# Nanobody Mutations Against the Tdi1 C-Terminal Domain

Target, T6SS immunity protein Tdi1 C-terminal domain-containing protein: MTRTIGIDFSFTHPVDVSDTVHTLIKGGMTPLCDGALLYLIDEDGLFNWQKTSPSTLAEVLTEMGNRRWADRTVGMSLLFPGAERDFGGDLLFHPGRTCLSYAITINAKRLPNSIFCDMGWYLQRLVPSLEPLGLSEVETQDSP

Starting nanobody, the first parent: EVQLVESGGGLVQAGGSLRLSCVASGITSSLRRVAWYRQPPGNERDWVATIIHRKIKEADSVKGRFTVSRDNAKNTLYLQMNSLEPEDTATYYCWDFWRRIWGQGTLVTVSS

Predicted complex (target, then binder):
């Protein structure tokens, strides 16, 4: 069985997609996944993730934030750089943009000798970046 | 082996109501990040409503008419549809954001 690990963030008003991603990058995350950007603009409701060159980051973020996608899910894989390998997962902007989810799907950082995620490590790095954007609630999940 | 199964669709006259269900099987944790989508005939799937834990958001086109709820003990997501209009005719799907799985859909037909 695969564990479900992640964090849901709620905001008092809609967040801007580009501002949010740039804030998280400034806070130490990278959008680079093996030299590429992995992103989602769910144009047709089929949730097909897309891969593109890192040089297109600004264009991708601008398009993800386009108002025509406000009722669609958009997302980007964002990782924390690690000594031997990066770790993290997928950031999803839900329709309406007042809720975000960070799915911890890649090399989840665990507590020592534990199957549980070191959730405090993630929160210490994510909350300070998101709080200025109007963060009002944080919910974590670490379950079978 | 994880599956979502929608039910409750059917033929209904404009102004009527239907309640859709989405039952999850093969999972060990509750449905936390789920949505209803609908696909009108010959069109793409459109977002209807999302539940993220306890936070609910509905598309403007259904706000005030549709209500989303969840029964965690039954691993079931509900969509209560009131004041139905012919434009609501579609196949309705539930979606799990993290597991990235769709149900097979349930058809709703609203006649004038």
């Amino acid at each position: 069985m695969t564990r479900t690990i992640g964090i849901d963030f709620s905001f008092t008003h809609p967040v801007d997609v580009s501002d949010t991603v740039h804030t998280l990058i400034k806070g130490g995350m990278t959008p680079l996944c093996d030299g590429a950007l992995l992103y989602l603009i769910d144009e047709d409701g089929l949730f097909n993730w897309q891969k593109t060159s890192p040089s297109t980051l600004a264009e991708v973020l601008t398009e993800m934030g386009n108002r025509r996608w406000a009722d669609r899910t958009v997302g980007m894989s964002l990782l924390f750089p690690g000594a031997e390998r990066d770790f993290g997962g997928d950031l999803l902007f839900h329709p309406g943009r007042t809720c975000l989810s960070y799915a911890i799907t890649i090399n989840a950082k665990r507590l020592p000798n534990s199957i549980f995620c070191d959730m405090g490590w993630y929160l210490q790095r994510l909350v300070p970046s998101l709080e200025p954007l109007g963060l009002s609630e944080v919910e974590t999940q670490d379950s079978p | 082996e994880v599956q979502l199964v929608e039910s409750g669709g059917g033929l209904v006259q404009a102004g009527g109501s239907l309640r859709l269900s989405c039952v999850a099987s093969g999972i060990t944790s509750s449905l936390r990040r789920v949505a209803w989508y609908r696909q009108p005939p010959g069109n793409e799937r459109d977002w209807v409503a999302t539940i993220i834990h306890r936070k609910i958001k509905e598309a403007d086109s259904v706000k005030g008419r549709f209500t989303v709820s969840r029964d965690n003990a039954k691993n079931t997501l509900y969509l209560q549809m009131n004041s139905l209009e012919p434009e609501d005719t579609a196949t309705y799907y539930c979606w799990d954001f993290w597991r990235r799985i769709w149900g097979q859909g349930t058809l709703v037909t609203v006649s004038s």

Every structure and every effect on binding described here was computed by a structure prediction model, not measured, and residues are numbered sequentially along each chain shown.

## Trp98Tyr

Q: I'm worried Trp98Tyr might wreck binding. Should I be?

A: No, it is predicted to improve it, and the candidate becomes the parent. Residue 98 is in the nanobody's CDR3, where Trp98 packs against target residues Thr4, Ile5, Gly6, Ser101 and Ala103. Tyr98 keeps all of that packing, and its side chain adds hydrogen bonds to the target backbone at Ile7 and Tyr102. A likely reason is that tyrosine is still a large aromatic but brings a hydroxyl suited to the exposed backbone of target strands. The gain comes despite a lost hydrogen bond from binder Thr28 to the backbone of target Pro144.

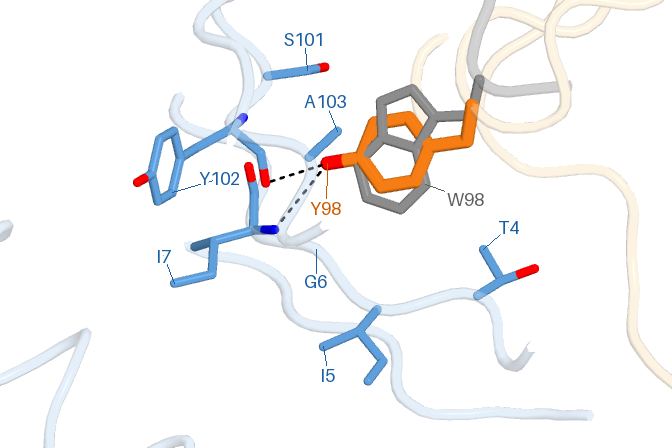
Close-up of Trp98Tyr, with the old side chain in gray, the new one in orange and target residues Thr4, Ile5, Gly6, Ile7, Ser101, Tyr102 and Ala103 in blue. In every panel, a dashed line is a polar contact in that particular model; some don't hold up in repeat predictions, and the text doesn't count them.

## Trp95Tyr + Phe97Ile

Q: True or false: relative to the parent, Trp95Tyr + Phe97Ile would favor binding to the target.

A: False; the pair is predicted to weaken binding, so the parent stays. Both residues are in CDR3. Trp95 packs on target Phe47, and Tyr95 still does. Phe97 packs on target Phe47, Leu92 and His94, while Ile97 holds on to His94 alone. The smaller, non-aromatic side chain at 97 may be the weak point, but the two mutations came together and this candidate cannot separate them.

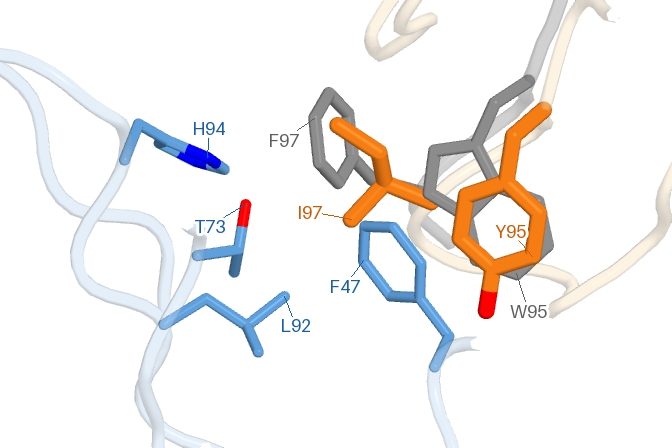
Close-up of Trp95Tyr and Phe97Ile with target residues Phe47, Thr73, Leu92 and His94.

## Phe97Ser

Q: Before I put Phe97Ser on the order sheet, tell me: does it hurt binding to the target?

A: Yes, binding is predicted to suffer badly, and the parent is kept. Phe97 fills a greasy spot between target Phe47, Leu92 and His94. Ser97 only grazes Leu92 and His94 and loses Phe47 altogether. Serine is probably too small and too polar to replace that packing. The salt bridge between binder Lys55 and target Glu137 also disappears, which may add to the damage.

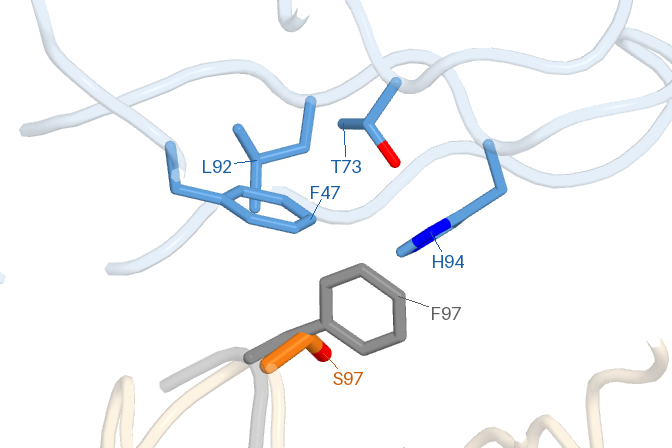
Close-up of Phe97Ser with target residues Phe47, Thr73, Leu92 and His94.

## Ile52Leu

Q: I'm worried Ile52Leu might wreck binding. Should I be?

A: No, it is predicted to leave binding about where it was, and the parent is unchanged. Ile52, in CDR2, packs on target Asp8 and His94; Leu52 keeps His94 and exchanges Asp8 for Cys99. Elsewhere, binder Arg33 gains a salt bridge with target Glu139, and Arg99 gains a hydrogen bond to the backbone of Pro144. Tyr98 now hydrogen-bonds to Asp8 rather than to the backbone of Tyr102. The near-tie is plausible because the two side chains are equally greasy and alike in size.

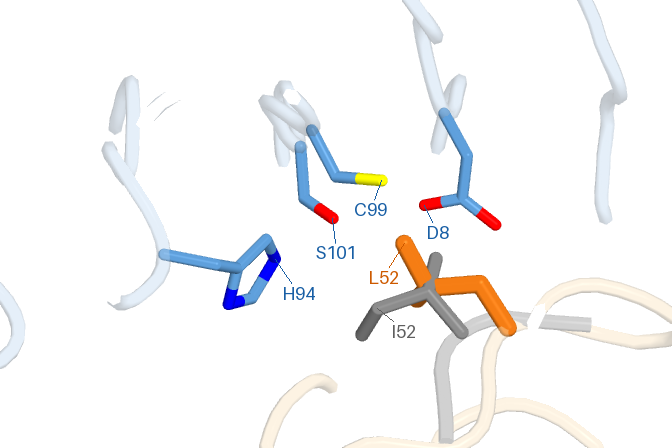
Close-up of Ile52Leu with target residues Asp8, His94, Cys99 and Ser101.

## Lys57Met

Q: True or false: relative to the parent, Lys57Met would favor binding to the target.

A: True, according to the prediction, and Met57 is carried forward in the new parent. At the end of CDR2, Lys57 makes only glancing contact with target Pro95 and Gly96. Met57 packs on target Cys99 instead. An uncharged, flexible, greasy side chain probably suits this spot better than a lysine with no acidic partner. The improvement holds even though Tyr98 loses its hydrogen bond to the backbone of Ile7.

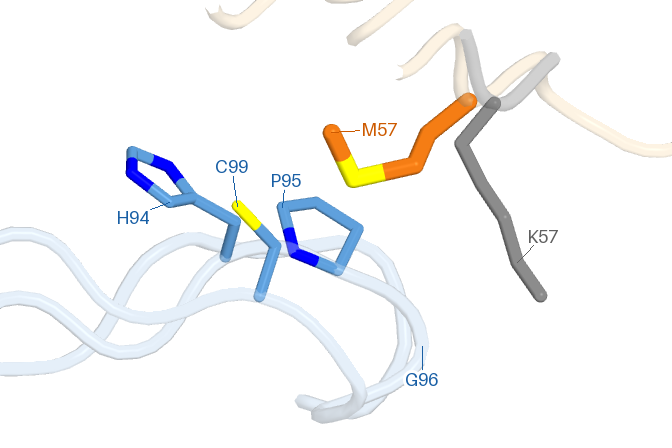
Close-up of Lys57Met with target residues His94, Pro95, Gly96 and Cys99.

## His53Tyr + Phe97Thr

Q: Before I put His53Tyr + Phe97Thr on the order sheet, tell me: does it hurt binding to the target?

A: Yes, a large loss is predicted, and the parent stays. His53, in CDR2, hydrogen-bonds to and packs on target Asp8 and Glu139; Tyr53 only packs on Glu139. In CDR3, Thr97 gives up Phe47 and merely brushes Leu92 and His94. Binder Arg32 gains a hydrogen bond to the backbone of Thr140, while Ser29 loses one to the backbone of Pro144. Lost polar contacts at 53 and lost packing at 97 could both matter, and the pair does not show how much each costs.

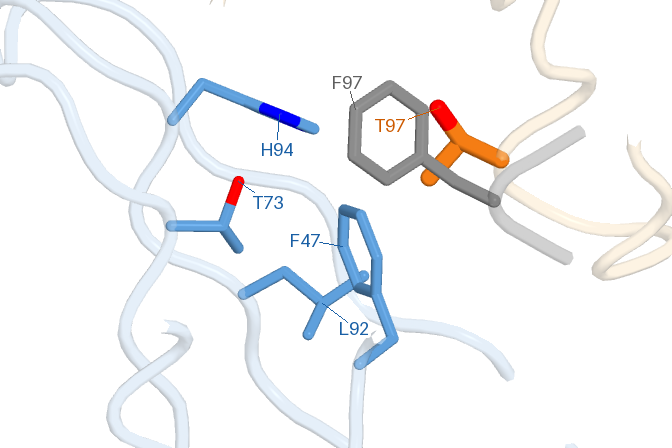
Close-up of Phe97Thr with target residues Phe47, Thr73, Leu92 and His94.

## Arg100Leu

Q: I'm worried Arg100Leu might wreck binding. Should I be?

A: Yes, binding is predicted to be far worse, and the parent is retained. Arg100, in CDR3, packs on target Trp49 and forms a salt bridge with target Asp90. Leu100 settles on nothing in the target. The simplest inference is that leucine has no charge with which to answer Asp90. Binder Lys55 also swaps its salt bridge with Glu137 for a hydrogen bond to Thr98, and Phe97 comes away from Leu92.

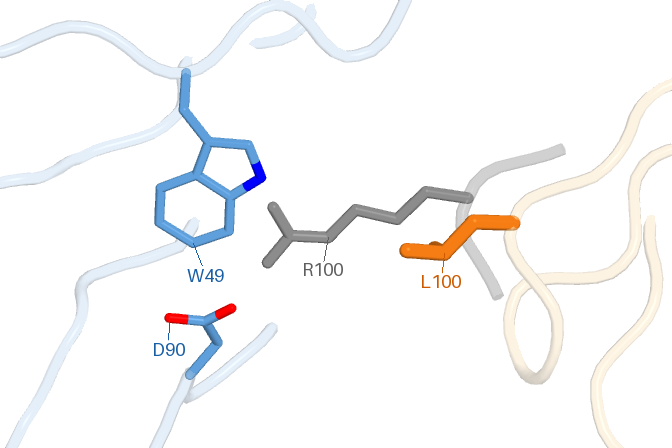
Close-up of Arg100Leu with target residues Trp49 and Asp90.

## Arg33Tyr

Q: True or false: relative to the parent, Arg33Tyr would favor binding to the target.

A: False; it is predicted to disfavor binding, and Arg33 remains in the parent. This CDR1 residue packs on target Asp8 and Gln141, with a salt bridge to Asp8 and a hydrogen bond to Gln141. Tyr33 keeps everything but the salt bridge. Elsewhere, Tyr98 trades its hydrogen bond to the backbone of Tyr102 for one to Asp8, Arg32 stops packing on Gln141, and Ser29 loses its bond to the backbone of Pro144. These contacts do not single out a cause.

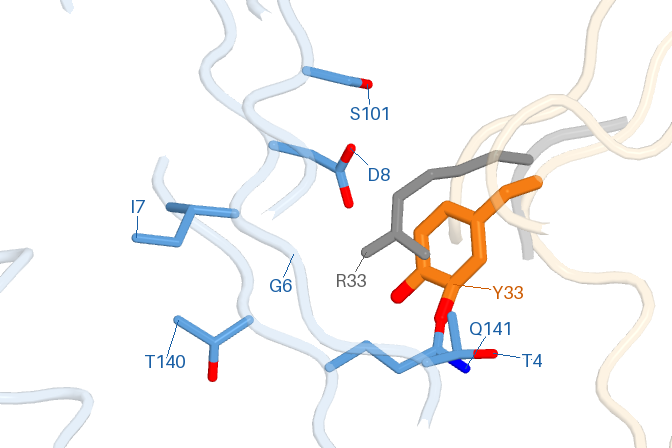
Close-up of Arg33Tyr with target residues Thr4, Gly6, Ile7, Asp8, Ser101, Thr140 and Gln141.

## Phe97Thr

Q: Before I put Phe97Thr on the order sheet, tell me: does it hurt binding to the target?

A: Yes, binding is predicted to weaken, so the parent stands. With nothing else mutated, Thr97 again loses Phe47 and has only slight contact with Leu92 and His94. Threonine is likely too small and polar to fill the space of a phenylalanine. Binder Lys55 loses its salt bridge with Glu137, and Tyr37 no longer packs on Gly45. The predicted drop is smaller than when His53Tyr came along, which hints that Tyr53 does harm of its own.

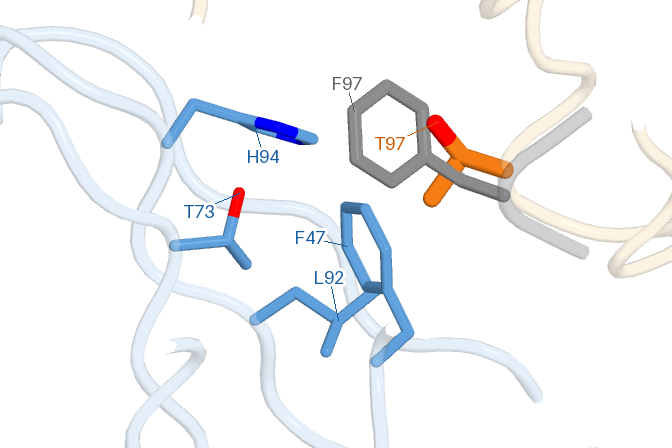
Close-up of Phe97Thr with target residues Phe47, Thr73, Leu92 and His94.

## Arg33Val + Arg100Lys

Q: I'm worried Arg33Val + Arg100Lys might wreck binding. Should I be?

A: No, the pair is predicted to strengthen it, and both mutations pass into the new parent. Val33 gives up the salt bridge with target Asp8 and the contacts with Gln141, leaving light touches on Asp8, His94 and Ser101. Lys100 drops the packing on Trp49 but keeps the salt bridge with Asp90. Meanwhile Tyr98 packs on Asp8 and hydrogen-bonds to it and to the backbone of Ile7, giving up the backbone of Tyr102. Perhaps a small, uncharged residue at 33 leaves Asp8 free for Tyr98, but the gain belongs to the pair, not to either mutation alone.

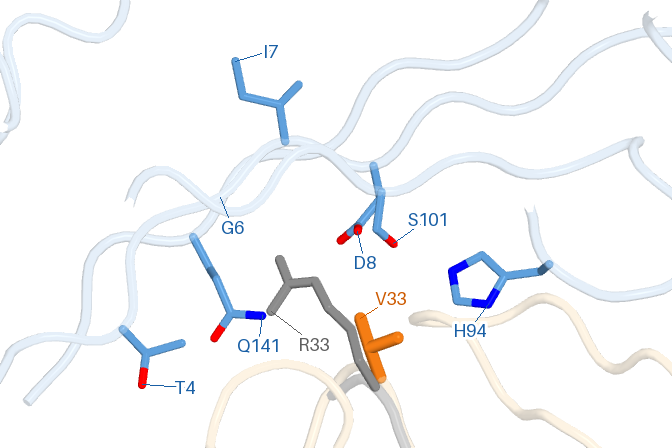
Close-up of Arg33Val with target residues Thr4, Gly6, Ile7, Asp8, His94, Ser101 and Gln141.

## Val33Lys

Q: True or false: relative to the parent, Val33Lys would favor binding to the target.

A: False; binding is predicted to be much worse, and Val33 stays. Lys33 does pack on target Asp8 and form a salt bridge with it. At the same time, Tyr98 loses its hydrogen bonds to Asp8 and to the backbone of Ile7, along with its packing on Ile5. The lysine may be competing with Tyr98 for Asp8, so that a new charge pair costs more than it brings.

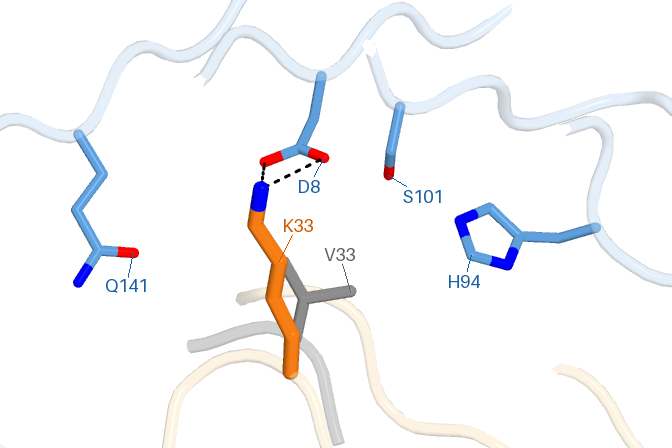
Close-up of Val33Lys with target residues Asp8, His94, Ser101 and Gln141.

## His53Arg

Q: Before I put His53Arg on the order sheet, tell me: does it hurt binding to the target?

A: Yes, the prediction is weaker binding, and His53 is kept. Arg53 makes a salt bridge with target Glu139 but loses the histidine's contacts with Asp8. Neighboring Arg54 loses its own salt bridge with Glu139, so one charge pair seems to replace another rather than add to it. Met57 gains packing on His94 and Phe97 on Thr73, while Tyr98 loses Ile5.

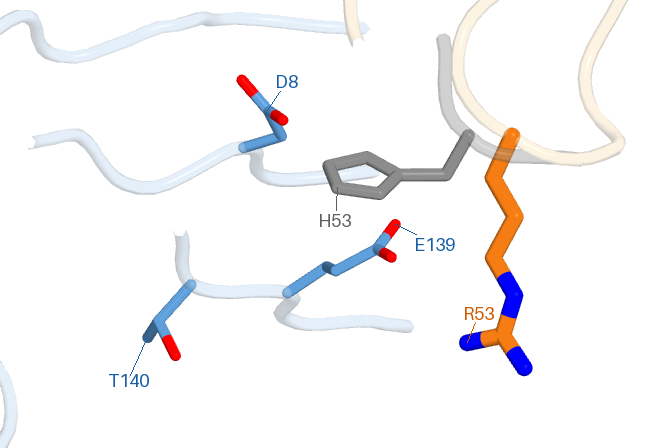
Close-up of His53Arg with target residues Asp8, Glu139 and Thr140.

## Thr28Ile

Q: I'm worried Thr28Ile might wreck binding. Should I be?

A: No, it is predicted to make next to no difference, and the parent is unchanged. In this parent, Thr28 in CDR1 has no lasting contact with the target, and neither does Ile28. That absence probably explains the flat result. Binder Arg54 does lose a salt bridge with target Glu137, without a visible penalty.

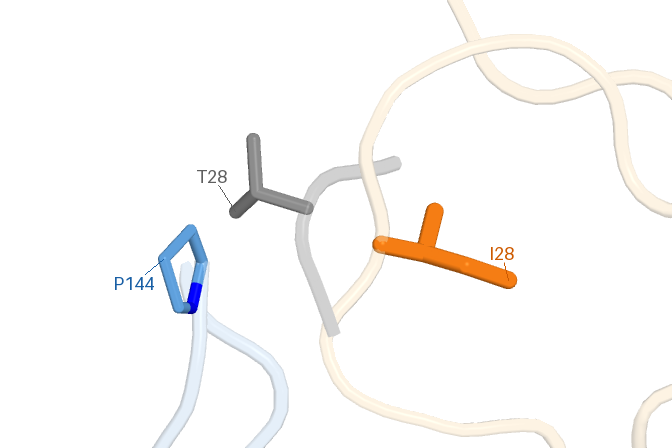
Close-up of Thr28Ile with target residue Pro144.

## Arg32Asn + His53Arg

Q: True or false: relative to the parent, Arg32Asn + His53Arg would favor binding to the target.

A: False; binding is predicted to be essentially unaffected, and the parent stays. In CDR1, Arg32 packs on target Gln141, whereas Asn32 hydrogen-bonds to it. Arg53 now forms a salt bridge with Asp8, packs on Asp8 and Glu139, and reaches the backbone of Glu139 and Thr140. Phe97 gains Thr73 and Leu92, while Tyr98 loses Ile5 and Ser101. Since His53Arg alone is predicted to hurt, Asn32 may offset some of its cost, though Arg32Asn is not tested by itself.

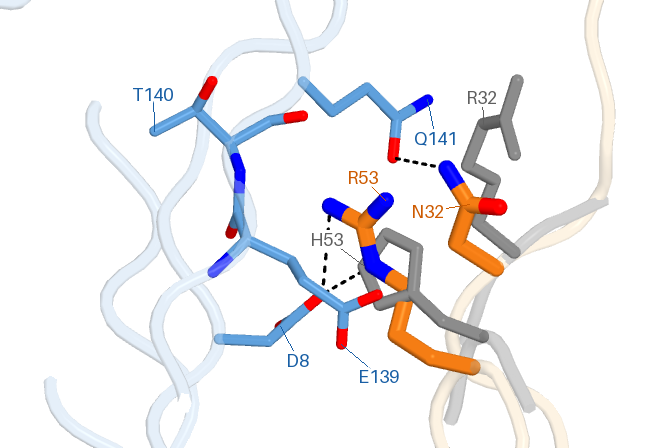
Close-up of Arg32Asn and His53Arg with target residues Asp8, Glu139, Thr140 and Gln141.

## Arg99Asp

Q: Before I put Arg99Asp on the order sheet, tell me: does it hurt binding to the target?

A: Yes, a severe loss is predicted, and Arg99 stays. From CDR3, the Arg99 side chain hydrogen-bonds to the backbone of target Pro144; Asp99 only skims Thr4. A negative charge is probably unwelcome near a target surface that already carries Asp8, Glu137 and Glu139. Tyr98 also loses packing on Ile5 and Ser101. New contacts elsewhere, including a salt bridge between binder Glu44 and target Arg72, do not rescue the candidate.

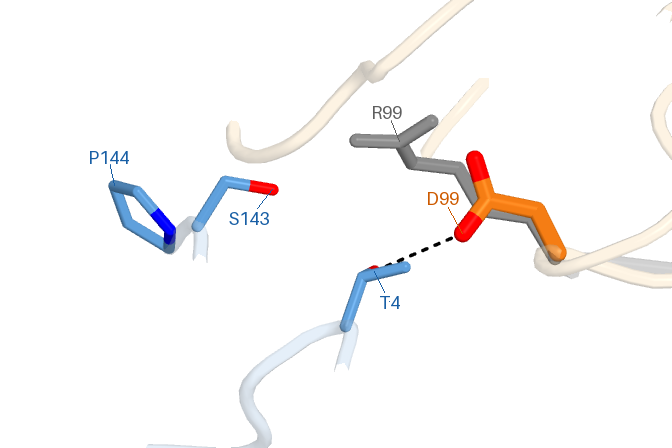
Close-up of Arg99Asp with target residues Thr4, Ser143 and Pro144.

## The Best Design

The best candidate carries Arg33Val, Lys57Met, Trp98Tyr and Arg100Lys, and is predicted to bind far better than the starting nanobody.

Best design: EVQLVESGGGLVQAGGSLRLSCVASGITSSLRVVAWYRQPPGNERDWVATIIHRKIMEADSVKGRFTVSRDNAKNTLYLQMNSLEPEDTATYYCWDFYRKIWGQGTLVTVSS

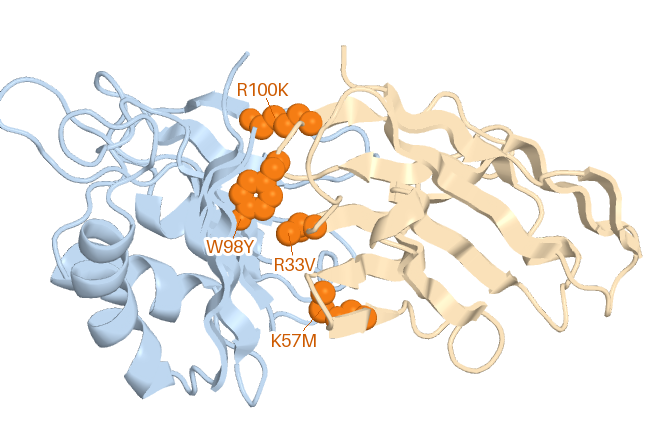
The whole final complex, with the target in pale blue, the binder in pale orange and the side chains that differ from the start as orange spheres.

## What This Target Wants from a Binder

The predictions favor a CDR3 that does several jobs at once. Position 97 wants a large aromatic: Phe97 packs on target Phe47 and His94, and serine or threonine alone is predicted to cost binding. Position 98 favors tyrosine, which combines packing on the target strands with hydrogen bonds. Position 100 wants a positive charge facing Asp90; leucine fails there, while lysine appears in a winning pair. Position 99 favors arginine over aspartate.

In CDR2, a greasy residue suits position 57, and isoleucine and leucine look interchangeable at 52. Histidine at 53 is the safer choice over arginine, and the evidence against tyrosine is only suggestive. In CDR1, valine at 33 is favored over lysine, though its advantage over arginine was seen only alongside Arg100Lys. Position 28 seems tolerant.

The things to avoid are small polar residues at 97, a lost positive charge at 100 and a negative charge at 99. The acidic patch of Asp8, Glu137 and Glu139 invites positive charge, but the results at 33 and 53 warn that an extra salt bridge can displace contacts that matter more.